The target is the phosphopantetheine-binding protein from Xanthocytophaga.

Target sequence: MIQVIKDRVEYNLQHHFLIRQTRVNPEYNFNKLGLSPMEKLELLLYIEREFGIEFSEEEIHSIGTVSDLIKHTDWHYSQQHHFHEWSN

Starting minibinder: MSREEVDRELDALDEELEKFLSSIDDPVEAAIIKKLVREIKKKLENMSPEEAFDVVKVLERALQRVIAEKEDPAEFIRFLIKVLKYLDNQ

This is the structural model for those sequences.
């Protein structure tokens, strides 16, 4: 799941925010990538929709790197699908 | 960035928004979208031109995505609510 989330984040950065790198250093702050605070919000909202999750207001302010976004997305996705992942 | 540049970009957004609204089958959804955009525009009055321009560009990109991907208008409503809440909490 982590790699799938990373691929979608990189896709959105490339297609919606003019970031042309095929790989993004996950430890870079979003402003170092050139995103304004509003563009960060936009990215997070796209990820919410794509994965069917919802970030809290605190998370929206505290997610500062691509790595943060991936971890928070994976956590929410896993919580929603926890029950089904244990199914035989 | 000047207020004149923001106003021109707002006019461009309004043109695309009117086209999108005319395509919406449910008049309640269209009315909700109109109201949400109006509330966001009020917030822009209290922002620097640079910040206001960023918001307008975010709305334009989201609208273009909704149109191109033929998303349910309810998804655009959810997006606008989140933007408005974010702006209220700055």
């Amino acid at each position: 799941m982590i790699q799938v989330i990373k691929d979608r984040v990189e896709y959105n950065l490339q297609h919606h925010f003019l970031i042309r790198q095929t790989r993004v250093n996950p430890e870079y702050n979003f402003n170092k990538l050139g995103l304004s605070p509003m563009e960060k919000l936009e990215l997070l909202l796209y990820i919410e929709r794509e994965f069917g999750i919802e970030f809290s207001e605190e998370e929206i302010h505290s997610i500062g790197t691509v790595s943060d976004l991936i971890k928070h997305t994976d956590w929410h996705y896993s919580q929603q699908h926890h029950f089904h992942e244990w199914s035989n | 960035m000047s207020r004149e540049e923001v106003d021109r970009e707002l006019d461009a957004l309004d043109e695309e928004l009117e086209k999108f609204l005319s395509s919406i089958d449910d008049p309640v959804e269209a009315a909700i979208i109109k109201k949400l955009v109006r509330e966001i525009k009020k917030k822009l009055e209290n922002m620097s031109p640079e910040e206001a321009f960023d918001v307008v560009k975010v709305l334009e990109r989201a609208l273009q995505r909704v149109i191109a991907e033929k998303e349910d208008p309810a998804e655009f409503i959810r997006f606008l609510i989140k933007v408005l809440k974010y702006l209220d909490n700055q």

All structures and outcomes here are computed by a model, and none has been tested in the laboratory.

Problem: What does R65->V, in the binder's third helix, do to the starting design?

Solution: Predicted affinity rises. Arginine lay against the target's Y46 and paired with E50; valine gives up that salt bridge but touches both H16 and Y46. A compact nonpolar group probably suits these rings. This mutant becomes the baseline.

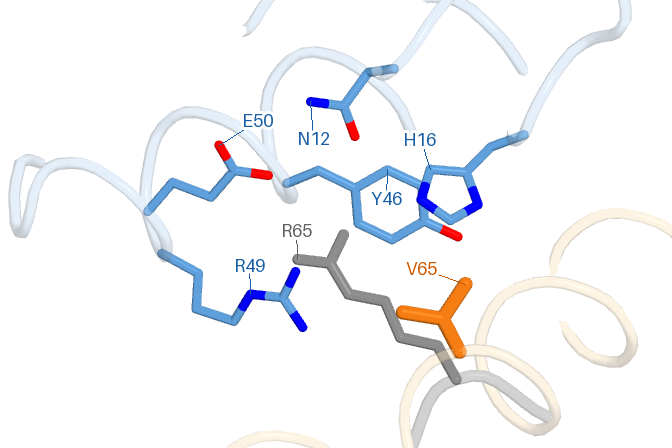
R65->V near target H16, Y46 and E50, with the old side chain gray, the new one orange and target residues blue. Only one of the repeated predictions is pictured each time, with dashes for its possible hydrogen bonds; only those that persist from model to model count as bonds in the text.

Problem: What follows from D54->N and V65->I, both in helix 3?

Solution: Predicted affinity falls sharply, and no reliable complex emerges. D54 hydrogen-bonded to the target's S36, while V65 met H16 and Y46. Isoleucine may crowd those rings, but either mutation could be responsible.

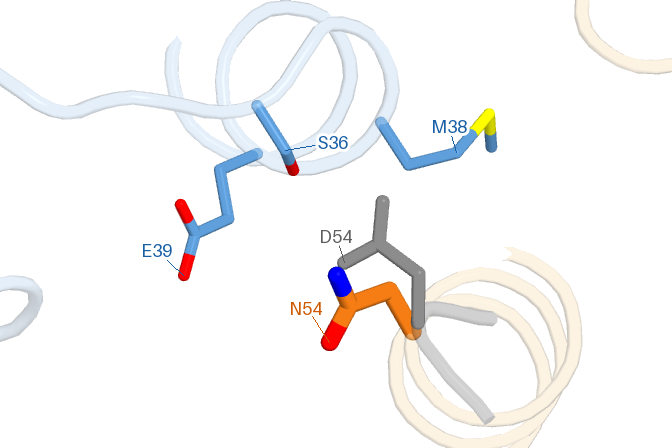
D54->N beside target S36, M38 and E39.

Problem: How does E71->L, in the loop before helix 4, fare?

Solution: It is predicted to be severely damaging, leaving the binder's placement uncertain. E71 rested on the target's R49 and formed a salt bridge with it. Leucine presumably offers that charged group too little in return.

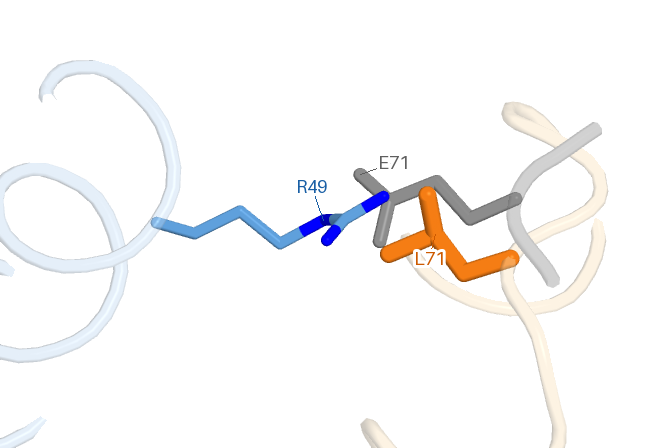
E71->L beside target R49.

Problem: What happens with K85->E in helix 4?

Solution: Predicted affinity drops steeply. Lysine only grazed the target's E57, and glutamate finds no lasting partner; binder R61 also loses its contact with target H16. Repulsion from E57 is a plausible cause.

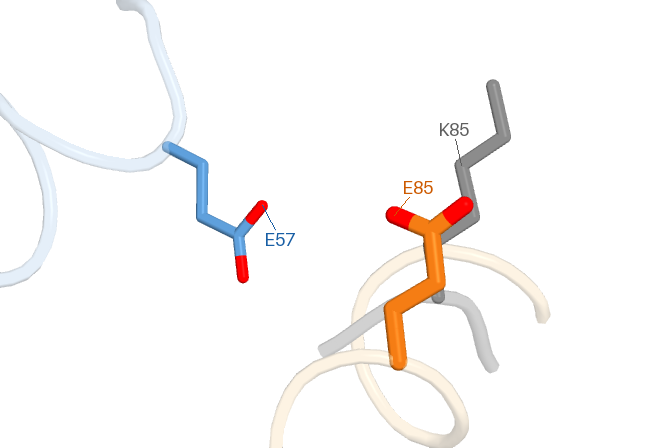
K85->E near target E57.

Problem: Does S23->L, in helix 1, make a difference?

Solution: It is predicted to be tolerated, and the baseline stands. Neither side chain keeps contact with the target, although binder R61 slips off target H16.

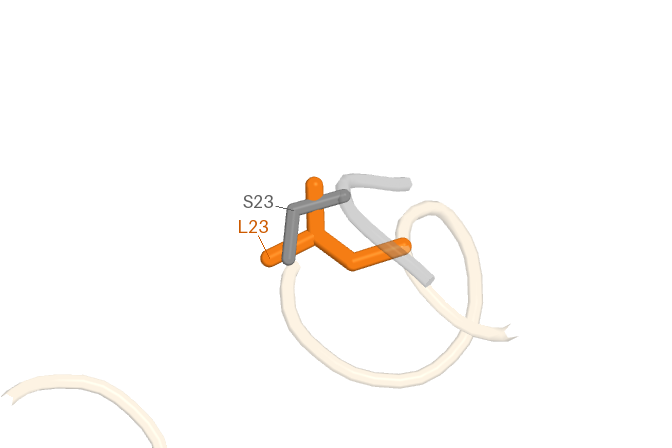
S23->L, with no target residue close enough to draw.

Problem: What comes of E69->D in helix 3 with Y86->R in helix 4?

Solution: The pair is predicted to be very damaging, with no dependable binding arrangement. E69 paired with the target's R49, and Y86 lay against M38, L41 and I60. Aspartate shortens the reach and arginine brings charge to a greasy patch; either could hurt.

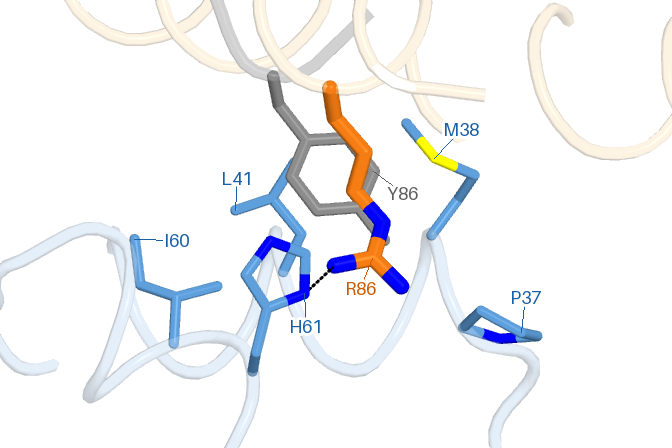
Y86->R among target P37, M38, L41, I60 and H61.

Problem: How do R61->M and E69->A, both in helix 3, perform?

Solution: Predicted affinity plunges, and the model cannot settle on a complex. R61 formed salt bridges with the target's E39 and E42, touched F17 and hydrogen-bonded to the H16 backbone. Methionine cannot replace those polar links, nor alanine the bridge to target R49, so the blame cannot be divided.

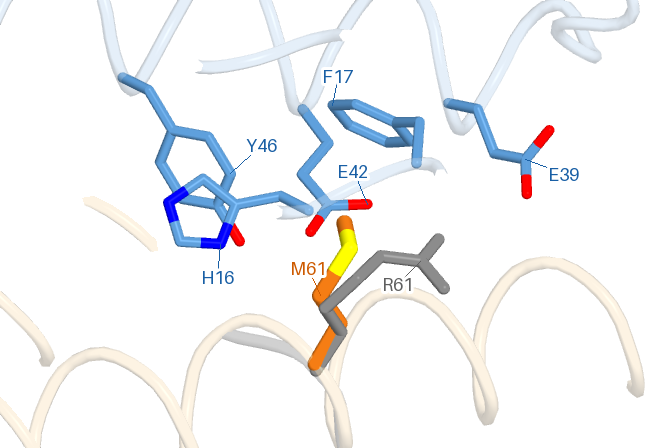
R61->M laid onto the earlier design's pose, with target H16, F17, E39, E42 and Y46.

Problem: What about E69->F together with F79->R in helix 4?

Solution: A large fall in affinity is predicted, with no clear docking position. F79 covered the target's E42 and L45. Charge beside that leucine may be costly, as may losing E69's pairing with target R49.

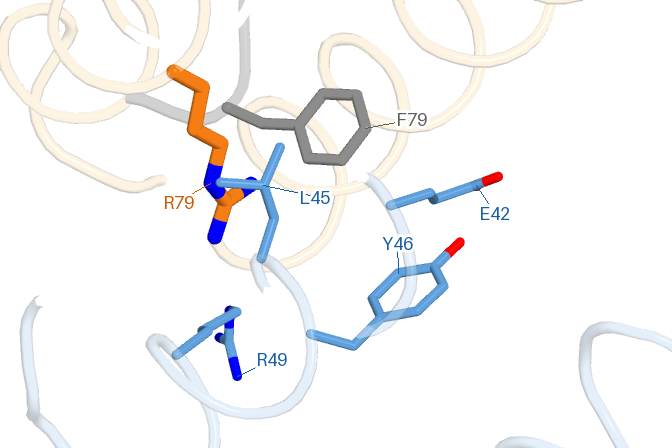
F79->R near target E42, L45, Y46 and R49.

Problem: What is the effect of K82->E in helix 4?

Solution: This mutation is predicted to be highly damaging, and the complex becomes uncertain. Lysine lay along the target's L45 and bridged to E48 and E54. Reversing its charge likely turns attraction into repulsion.

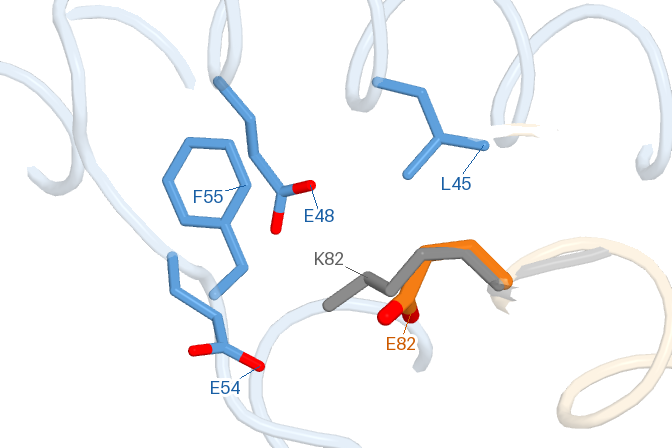
K82->E laid onto the earlier design's pose, with target L45, E48, E54 and F55.

Problem: Where do K57->Q in helix 3 and R78->Y in helix 4 lead?

Solution: Together they are predicted to be advantageous and form the new baseline. Neither original residue held the target steadily, nor does Q57, but Y78 hydrogen-bonds to target E48, which binder K82 releases. Binder V83 also meets target M38, and K85 pairs with target E57. Tyrosine is the more visible contributor, though it is not tested alone.

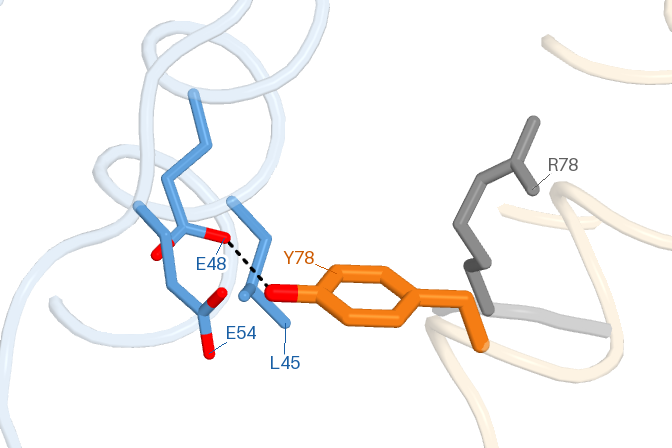
R78->Y near target L45, E48 and E54.

Problem: What results from E71->H with E75->D in helix 4?

Solution: Predicted affinity holds about level, so the baseline stays. Histidine still leans on the target's R49, trading a salt bridge for a hydrogen bond, and either acid at 75 only brushes it. Binder E69 loses its bridge too. Position 71 apparently need not be acidic.

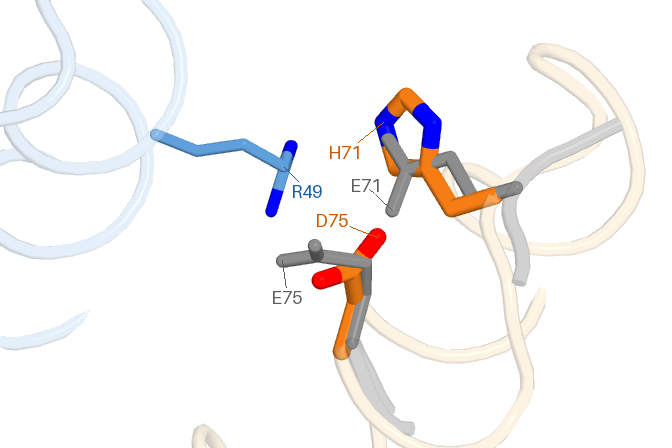
E71->H and E75->D beside target R49.

Problem: How does the binder respond to V58->A in helix 3 and K82->I?

Solution: Predicted affinity falls. Valine spanned the target's M38, E39 and E42, whereas alanine reaches only M38, and binder R61 loses target F17 and E39. Isoleucine keeps target L45 and adds L41, but lacks a positive charge. Either loss might outweigh that gain.

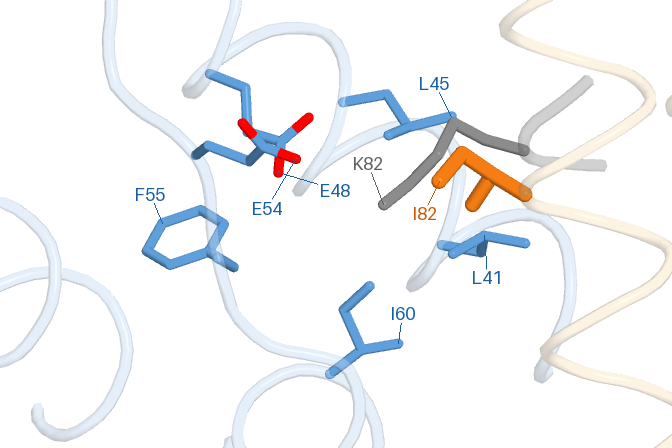
K82->I among target L41, L45, E48, E54, F55 and I60.

Problem: What do V55->D in helix 3 and K85->M bring?

Solution: They are predicted to be strongly damaging, with no trustworthy fit. V55 touched the target's M38, and K85 paired with E57. An acid against methionine and a broken salt bridge are both plausible causes.

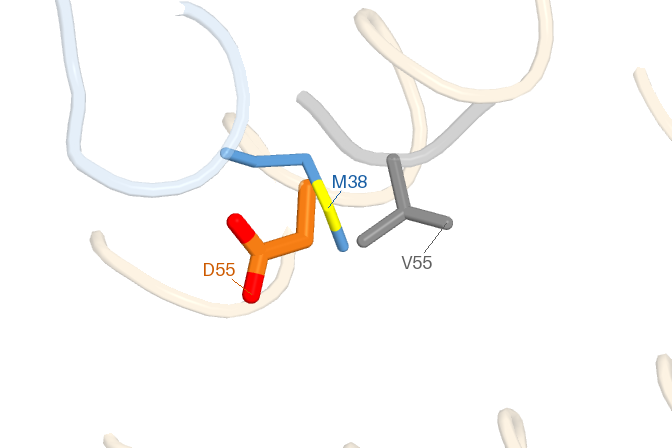
V55->D beside target M38.

Problem: Does E60->K, in helix 3, matter?

Solution: Affinity is predicted to fall. Neither residue keeps contact with the target, so the contacts do not explain this result.

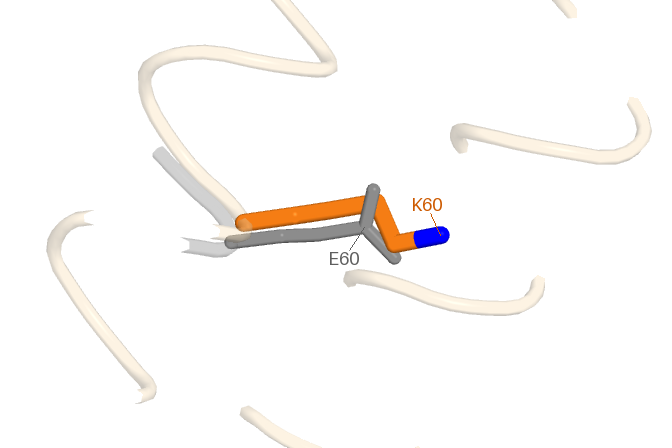
E60->K, with no target residue near enough to show.

Problem: What happens when E71->W accompanies Y86->F?

Solution: Predicted affinity rises, making this the baseline. Tryptophan gives up the salt bridge but lies against both the target's R49 and Y46. Phenylalanine keeps target M38 and L41 and exchanges I60 and H61 for P37, while binder L87 joins in at M38. A broad ring can stack on arginine, and phenylalanine suits a nonpolar patch, so both mutations may help.

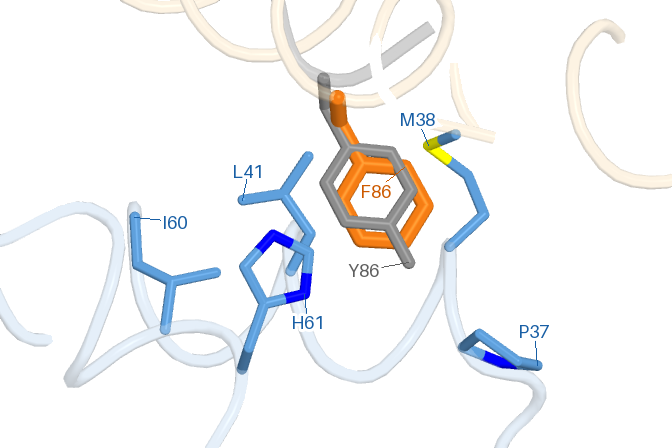
Y86->F among target P37, M38, L41, I60 and H61.

Problem: What do D54->H and N89->K, in helix 4, achieve?

Solution: They are predicted to be tolerated, and the baseline is kept. Histidine preserves the hydrogen bond to the target's S36 and touches E39 without the former charge clash. Lysine turns a glancing contact with target E57 into a salt bridge. Binder V58 loses target E42, perhaps offsetting these gains.

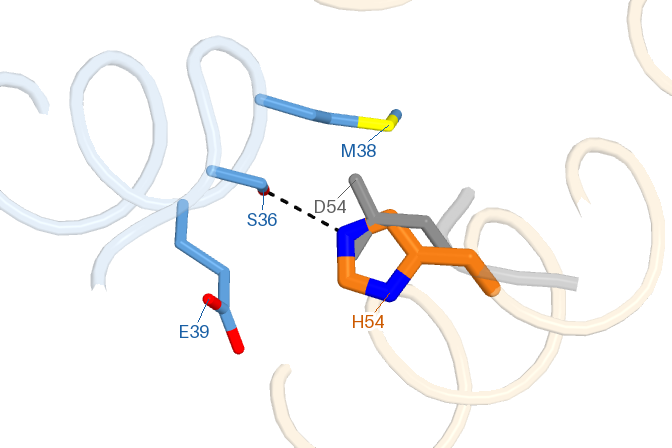
D54->H beside target S36, M38 and E39.

The best design carries K57->Q, R65->V, E71->W, R78->Y and Y86->F, and is predicted to bind far better than the start, with a confidently modelled interface.

Final sequence: MSREEVDRELDALDEELEKFLSSIDDPVEAAIIKKLVREIKKKLENMSPEEAFDVVQVLERALQVVIAEKWDPAEFIYFLIKVLKFLDNQ

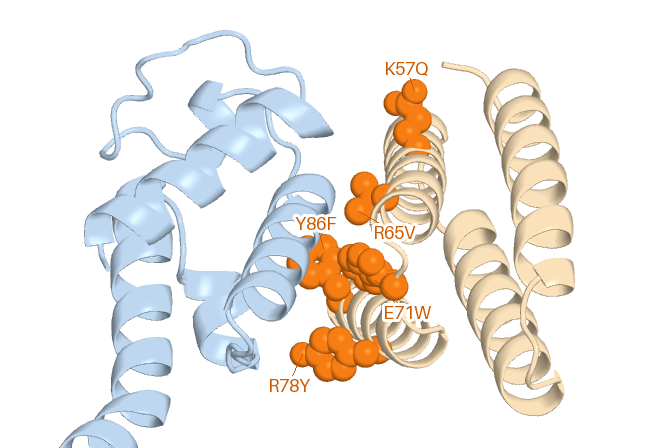
The final complex, target pale blue and binder pale orange, with side chains that differ from the start as orange spheres.

The predictions favor a binder whose third and fourth helices cover the target's M38, L41 and L45 with nonpolar side chains: V55, V58, F79, V83, F86 and L87. They also favor valine at binder position 65 against target H16 and Y46, and a ring at 71 against R49, with tryptophan in the best design.

Around this core, the favored polar partners are binder R61 for target E39 and E42, E69 for R49, Y78 for E48, a hydrogen-bonding residue at 54 for S36, and lysines at 82 and 85 near the acidic E48, E54 and E57.

The clearest things to avoid are glutamate at binder positions 82 or 85, leucine at 71 and lysine at 60. Charge at 55, 79 or 86, shrinking V58, and replacing R61 or E69 also look unfavorable, though that evidence comes only from paired mutations.